Substitutions in a minibinder against glucose-1-phosphate adenylyltransferase

The starting design is an 86-residue minibinder that lays two helices and an N-terminal loop across the strands and loops of its target, a flowering-plant glucose-1-phosphate adenylyltransferase. All structures and changes in binding reported here are predicted, not measured.

Target sequence: VQIKEAIISHGCFLRECKIEHSIIGVRSRLNSGSELKNAMMMGADSYETEDEISRLMSEGKVPIGVGENTKISNCIIDMNARIGRDVVISNKEGVQEADRPEEGYYIRSGIVVIQKNATIKDGTVV

Starting design: GNYFDAKDLDNLIDMYAKAVEDPGDVEMGLEFAKAIAANYRETGDDKVFDRSMRRLEKIFTPEAFREIERYGDELKARYEEEARAQ

Predicted complex (target, then binder):
């Protein structure tokens, strides 16, 4: 785990991830290869057990937390967000305003905000 | 360690201010209070602490900010007590 200038709250599970200039809220899970830069992650209301995580993944669903190899920058991630594997959230195209509630996020002043309880599917690029 | 310098605090607060839709969300403000207090713990810089809290005051409703400020002040006092005990 590589951490540079971060506030990490209690109960987080961090696996070979990189965190830079970010706030990581309670009970957050950051899986291997994930990177957060200039991000605010609120965390989770409760933990999912290893069995629950395994079942979710076997069903093609996304556990709470940040999936493997996901790269996130300049983003606000609200409570209980389910962010898949190999996701890229950077707003590379510089979209200033967008409302994508069915995809679980909105953009304000160029900042991507992942909504409470939202699911971001594996491989999504924002 | 695990703290933000003043520039990074400013950047994160500004990022939130640009995107906030619920200025009554006290939970987000409490996370900022932790970050602001952590900078104070590492630097002892009252000016950064006070300036950062004033920025939060402009973002959050008066009701939410009162809770945020109370929490930040409690953390600051706790860290001052820890410093004297060491």
């Amino acid at each position: 785990v590589q951490i540079k200038e971060a506030i990490i709250s209690h109960g987080c599970f961090l696996r070979e991830c990189k965190i830079e200039h970010s706030i990581i809220g309670v009970r957050s899970r950051l899986n291997s290869g994930s990177e957060l830069k200039n991000a605010m992650m609120m965390g989770a209301d409760s933990y999912e057990t290893e069995d629950e995580i395994s079942r979710l993944m076997s069903e093609g669903k996304v556990p709470i937390g940040v999936g493997e190899n996901t790269k996130i920058s300049n983003c606000i991630i609200d409570m209980n967000a389910r962010i898949g594997r190999d996701v890229v959230i950077s707003n590379k195209e510089g979209v200033q305003e967008a409302d994508r509630p069915e995809e679980g996020y909105y953009i304000r002043s160029g900042i991507v905000v992942i909504q409470k309880n939202a699911t971001i599917k594996d491989g999504t690029v924002v | 360690g695990n703290y933000f310098d003043a520039k990074d605090l400013d950047n994160l607060i500004d990022m939130y201010a640009k995107a906030v839709e619920d200025p009554g969300d006290v939970e987000m403000g409490l996370e900022f209070a932790k970050a602001i207090a952590a900078n104070y713990r590492e630097t002892g810089d009252d000016k950064v602490f006070d300036r950062s809290m004033r920025r939060l005051e402009k973002i959050f409703t008066p009701e939410a900010f009162r809770e945020i400020e109370r929490y930040g002040d409690e953390l600051k006092a706790r860290y001052e007590e820890e410093a004297r005990a060491q």

The binder's Leu12, Met15, Tyr16 and Ala19 on helix 1, with Met28 and Phe32 on helix 2, cover a hydrophobic surface that includes target Ile23, Met40, Ile76 and Ile111. At one edge, binder Phe4 rests on target Ala6 and Ile7, and binder Asp5 and Asp8 lie near the like-charged target Glu5. Elsewhere, binder Glu21 forms a salt bridge with target Arg108. This is the first working design, the reference that a variant replaces if it ranks higher.

Round 1 tests Ala35Gln, which is classified as reducing predicted affinity. Alanine on helix 2 only grazes target Ile7 and Ile23, whereas glutamine packs against Ile7. A longer, polar side chain may fit poorly beside these isoleucines, and alanine stays.

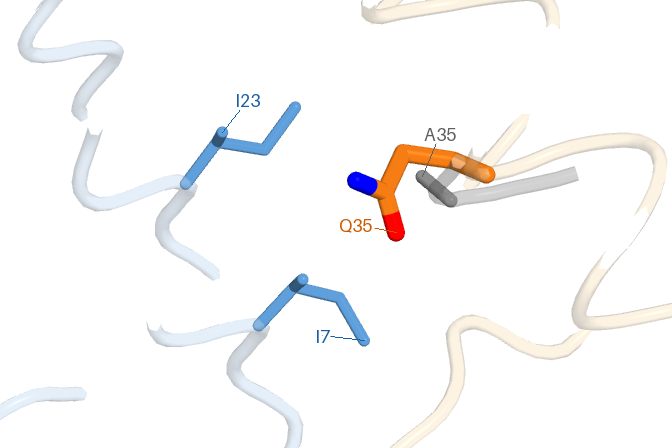
Ala35Gln beside target Ile7 and Ile23, with the old side chain gray, the new one orange and target residues blue. Only one of the repeated predictions is pictured each time, with dashes for its possible hydrogen bonds; the text follows the consensus of the predictions, so the two can differ.

In round 2, Asp8Gln with Glu21Gln would seem to leave predicted affinity about where it was. Binder Gln8 replaces the repulsion from target Glu5 with a hydrogen bond, while Gln21 stays against target Tyr106 but loses the salt bridge to Arg108. A gain and a loss may cancel, and neither substitution is kept.

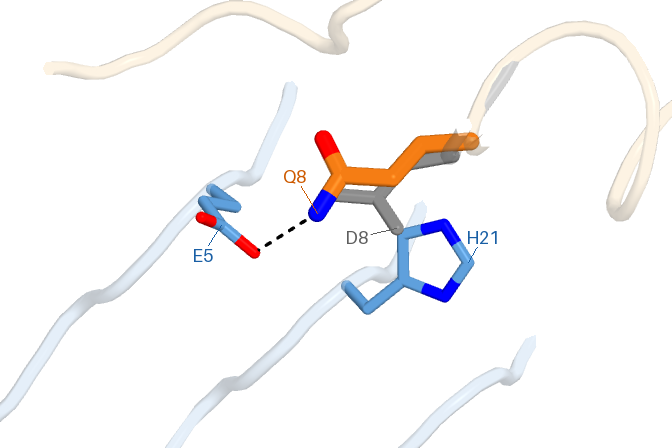
Asp8Gln with target Glu5 and His21.

Round 3 sets Asp8Thr and Phe32Leu against the working design, with a large predicted advantage to the variant. Binder Thr8 hydrogen-bonds to target Glu5 and still touches His21, and binder Asp5 gains a backbone hydrogen bond to the same glutamate. Leu32 keeps the phenylalanine's contact with target Met40 but not Ile23. Charge relief and a better fit of helix 2 could both contribute, and the pair is carried forward with their effects unseparated.

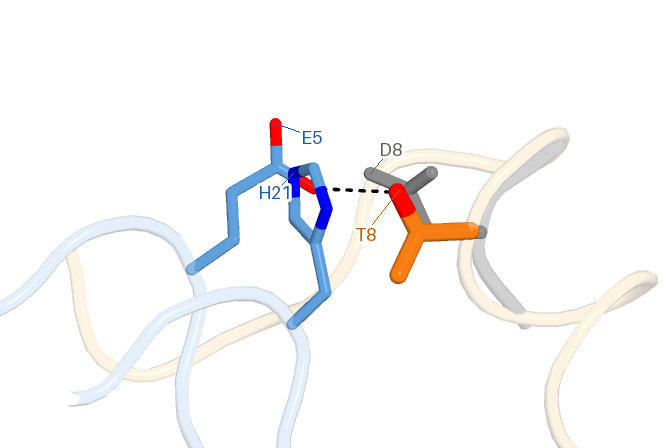
Asp8Thr with target Glu5 and His21.

Carrying Asn2Arg and Tyr16Glu in round 4, the binder is predicted to bind worse than the working design. Position 2 loses its faint contact with the target, and binder Asp5 loses its backbone hydrogen bond. Glu16 puts a charge near target Ile76, where tyrosine lay lightly, which may be unfavorable. Both are discarded.

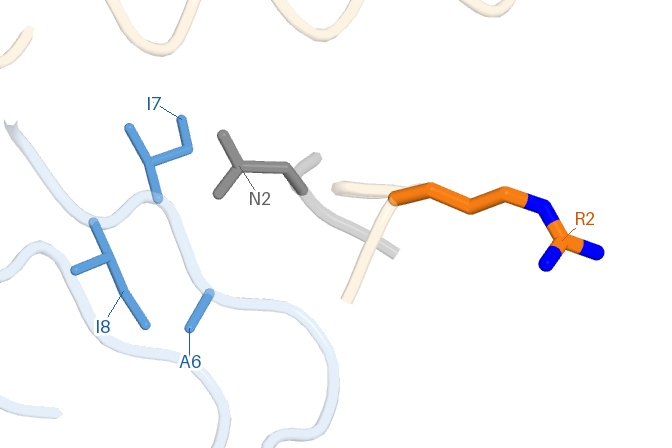
Asn2Arg with target Ala6, Ile7 and Ile8.

Under Ala35Phe in round 5, computed affinity falls sharply. The ring reaches target Ile7 and Ile23, but binder Leu32 leaves target Met40 and binder Lys34 loses its hydrogen bond to target Ser9. Taken with the glutamine result, this suggests too little room for a large side chain, even a hydrophobic one.

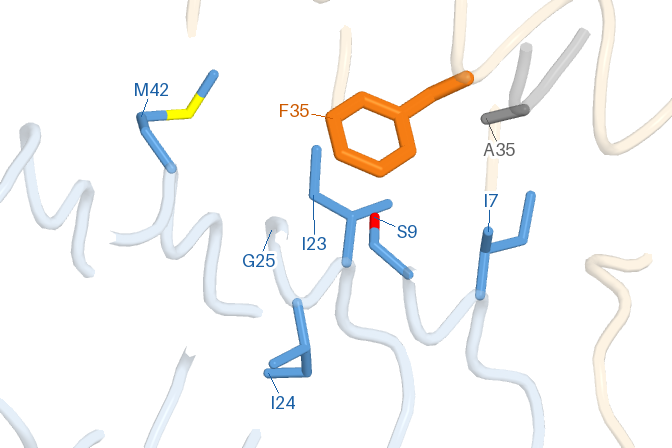
Ala35Phe among target Ile7, Ser9, Ile23 and Met42.

After Asp5Ser in round 6, the modelled interface is plausibly more stable. Serine keeps the backbone hydrogen bond to target Glu5, adds another hydrogen bond to it and removes a like charge. Binder Leu12 also gains contact with target Ser22 and Ile23. A neutral hydroxyl appears to suit this acidic edge, and Ser5 joins Thr8 and Leu32 in the working design.

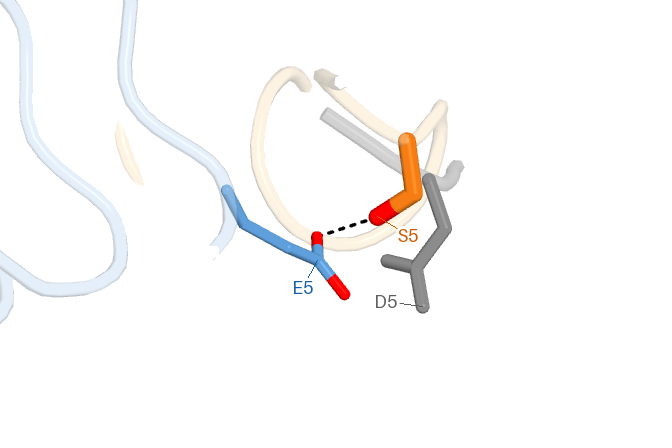
Asp5Ser with target Glu5.

Round 7 tests Ala19Leu, which the prediction classes as strongly affinity-reducing. Alanine sits against target Ile111, while leucine meets Ile76 instead, and the distant binder Ser5 loses a hydrogen bond to target Glu5. The added bulk probably shifts how the binder sits.

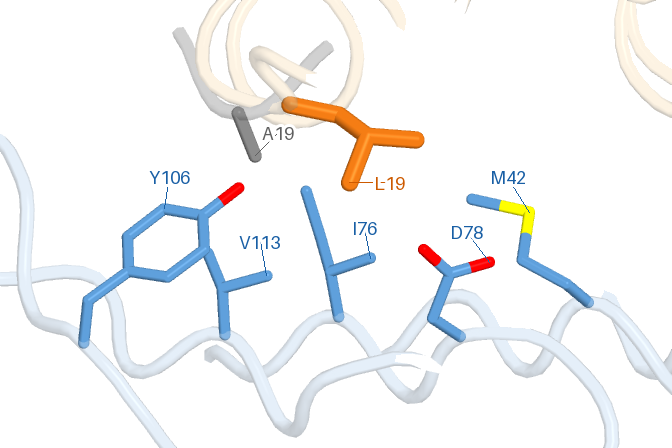
Ala19Leu near target Ile76, Tyr106 and Val113, with the old binder laid onto the new pose.

In round 8, Ala19Gly would seem to leave predicted affinity far lower. Glycine makes a backbone hydrogen bond to target Tyr106 but gives up the packing on Ile111, and binder Lys18 loses its backbone bond to target Ser109. The alanine methyl likely both fills a small space and steadies the helix.

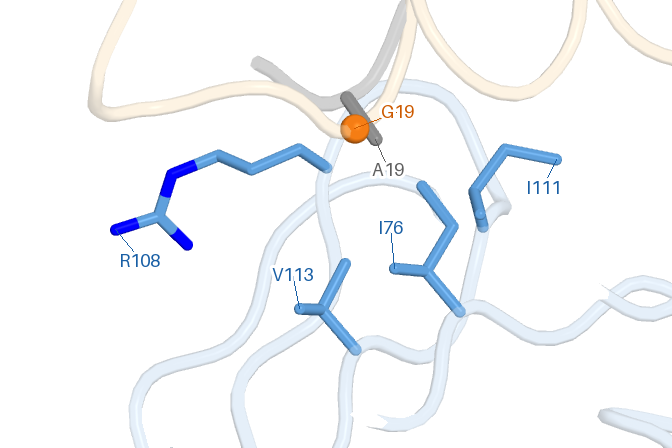
Ala19Gly among target Ile76, Arg108, Ile111 and Val113.

Round 9 compares Ala38Thr with the working design, and predicted binding is roughly a tie. Either side chain rests on target Ile7, with no change elsewhere. The site seems to tolerate a slightly larger residue without benefit, so alanine remains.

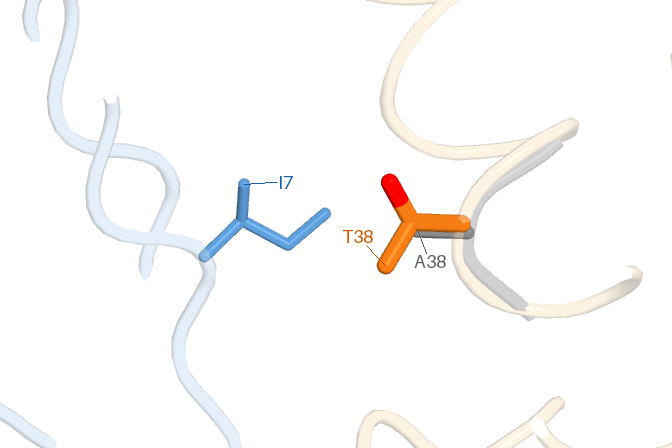
Ala38Thr with target Ile7.

With Tyr3Gln and Leu12Tyr in round 10, the binder is expected to bind much worse than the working design. Position 3 stays peripheral. Tyr12 hydrogen-bonds to the target backbone at Glu5, His21 and Ser22, but binder Ser5 loses a hydrogen bond and Thr8 loses its packing. The larger ring may win its new bonds by displacing these neighbors.

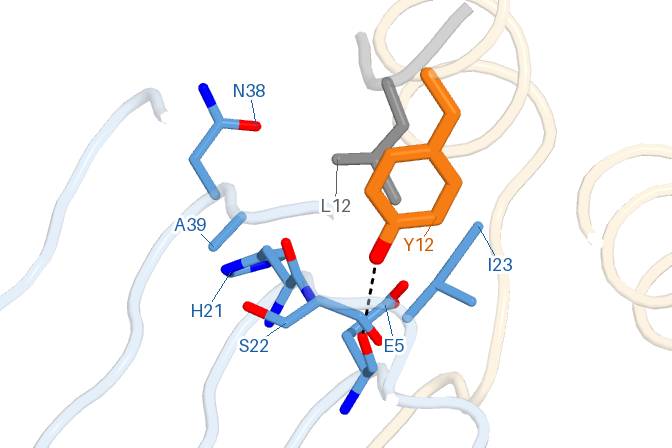
Leu12Tyr among target Glu5, His21, Ser22 and Ile23.

Under Leu12Asp and Ala19Met in round 11, predicted affinity drops steeply. The binder cannot be placed reliably, so there are no new contacts to explain the result. A charge where leucine met target Ile23 and added bulk beside target Ile111 are both possible causes.

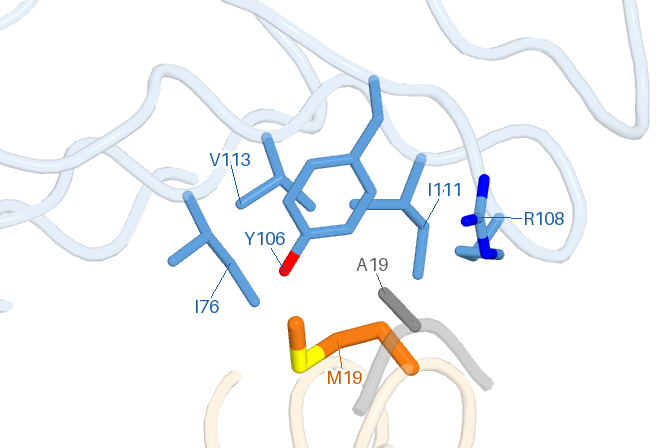
Ala19Met with target Ile76, Tyr106, Arg108, Ile111 and Val113.

After Met15Ile and Ala19Ile in round 12, the modelled interface is plausibly much less stable. Binder Met15 spans target Asn38, Ala39, Asn74, Cys75 and Ile111, whereas Ile15 meets only Ile76 and Ile111. Position 19 moves from target Ile111 to Ile76 and Val113. Lost reach and crowding could each matter.

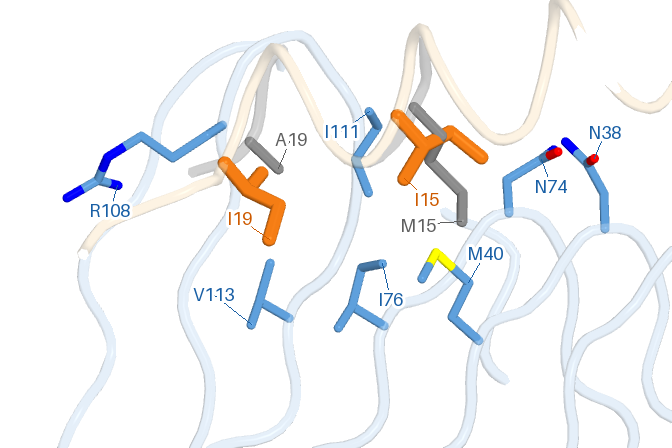
Met15Ile and Ala19Ile among target Asn38, Asn74, Ile76, Ile111 and Val113.

Round 13 tests Ala19Trp, classified as greatly reducing computed affinity. Tryptophan exchanges target Ile111 for Met42, Ile76, Asp78 and Val113, and hydrogen-bonds to Tyr106. Binder Leu12 and Met15 change partners too, suggesting that the extra contacts come at the expense of the seating of helix 1.

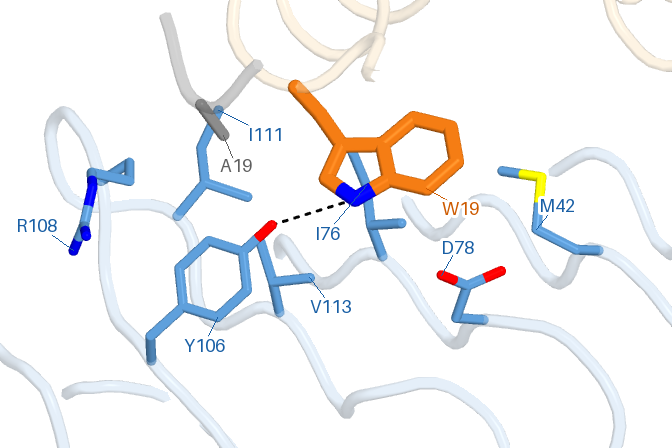
Ala19Trp among target Met42, Ile76, Asp78, Tyr106 and Val113.

In round 14, Glu31Val with Ala35Glu appears to leave predicted affinity much lower. Binder Glu31 hydrogen-bonds to target Ser9 and lies along Ile23, Met40 and Met42, of which valine retains only Ile23. Glu35 brings both size and charge against target Ile7. Either change could account for the loss.

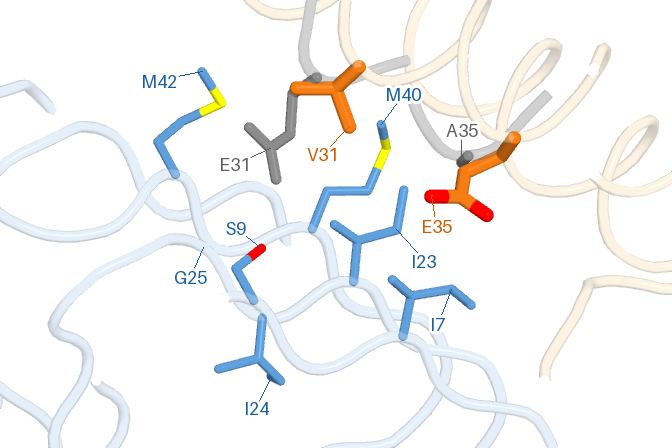
Glu31Val and Ala35Glu among target Ile7, Ser9, Ile23, Met40 and Met42.

Round 15 sets Phe4Tyr and Glu27His against the working design, which holds a large predicted advantage. Tyr4 touches target Glu5, Ala6 and Ile7 as phenylalanine does, and His27 settles on target Met42, which glutamate only brushes. These contacts do not explain the result.

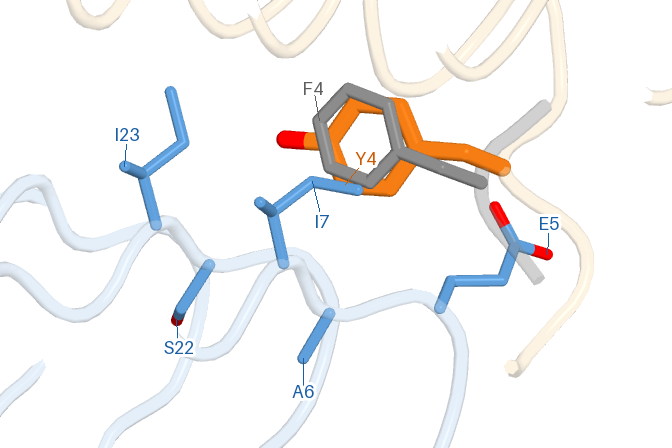
Phe4Tyr with target Glu5, Ala6, Ile7, Ser22 and Ile23.

Carrying Met15Ile and Lys34Met in round 16, the binder is predicted to bind far worse than the working design. Ile15 gains target Met40 and Ile76 but again misses Ala39, Asn74 and Cys75. Met34 cannot supply lysine's hydrogen bond to target Ser9, so the cost may be shared.

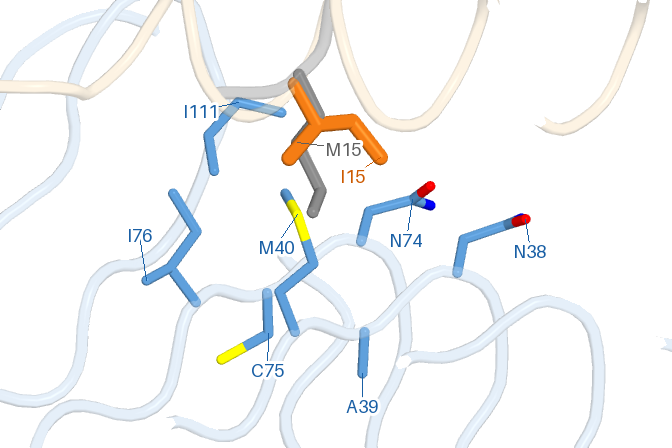
Met15Ile among target Asn38, Met40, Asn74, Ile76 and Ile111.

Under Met15Arg and Met28Glu in round 17, computed affinity goes far down. Arg15 hydrogen-bonds to target Asn74 but loses Ala39 and Cys75. Glu28 gives up target Met40 and sits near the like-charged Asp78. Burial of charge and repulsion are both plausible penalties.

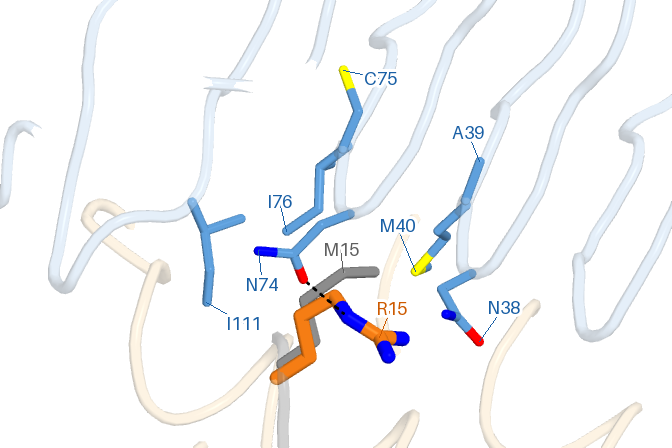
Met15Arg among target Asn38, Ala39, Asn74, Cys75 and Ile111.

After Ala19Ile alone in round 18, the interface is predicted to be far less stable. Isoleucine keeps target Ile111 and adds Ile76, Arg108 and Val113, but binder Thr8 and Leu12 lose some of their packing. As with leucine and tryptophan, bulk here seems to disturb the other end of helix 1.

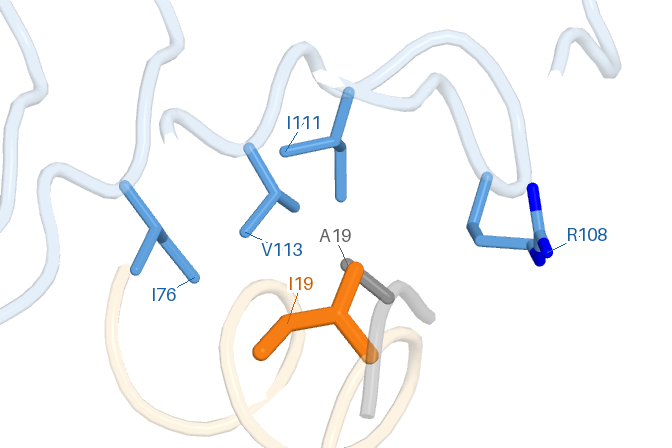
Ala19Ile among target Ile76, Arg108, Ile111 and Val113.

The best design overall is that of round 6, carrying Asp5Ser, Asp8Thr and Phe32Leu. It is predicted to bind far better than the start, and its interface is modelled with confidence.

Final design: GNYFSAKTLDNLIDMYAKAVEDPGDVEMGLELAKAIAANYRETGDDKVFDRSMRRLEKIFTPEAFREIERYGDELKARYEEEARAQ

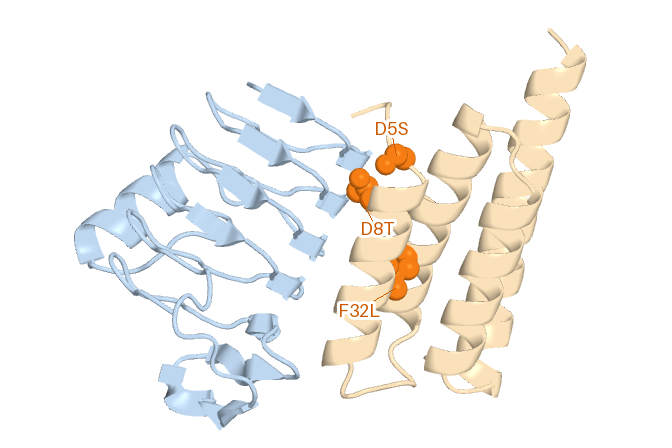
The final complex, with the target pale blue, the binder pale orange and the side chains that differ from the start as orange spheres.

Against this target, the predictions favor a closely fitted hydrophobic center, here binder Leu12, Met15, Met28 and Leu32, with Phe4 at its edge. Opposite target Glu5 they favor small, neutral hydrogen-bond donors, Ser5 and Thr8, over aspartates. They are also consistent with keeping binder Glu21 by target Arg108, and binder Glu31 and Lys34 by target Ser9. Among these positions, only the substitution at 5 is tested alone.

The clearest predicted preferences are for alanine at binder position 19, where glycine and every larger residue tried fare much worse, and at position 35, where glutamine and phenylalanine both lose ground. Position 38 accepts alanine or threonine. The predictions disfavor added bulk at the tight alanine sites, even when it brings new contacts, and less certainly disfavor new charges on the hydrophobic surface or an acid at binder position 28, beside target Asp78.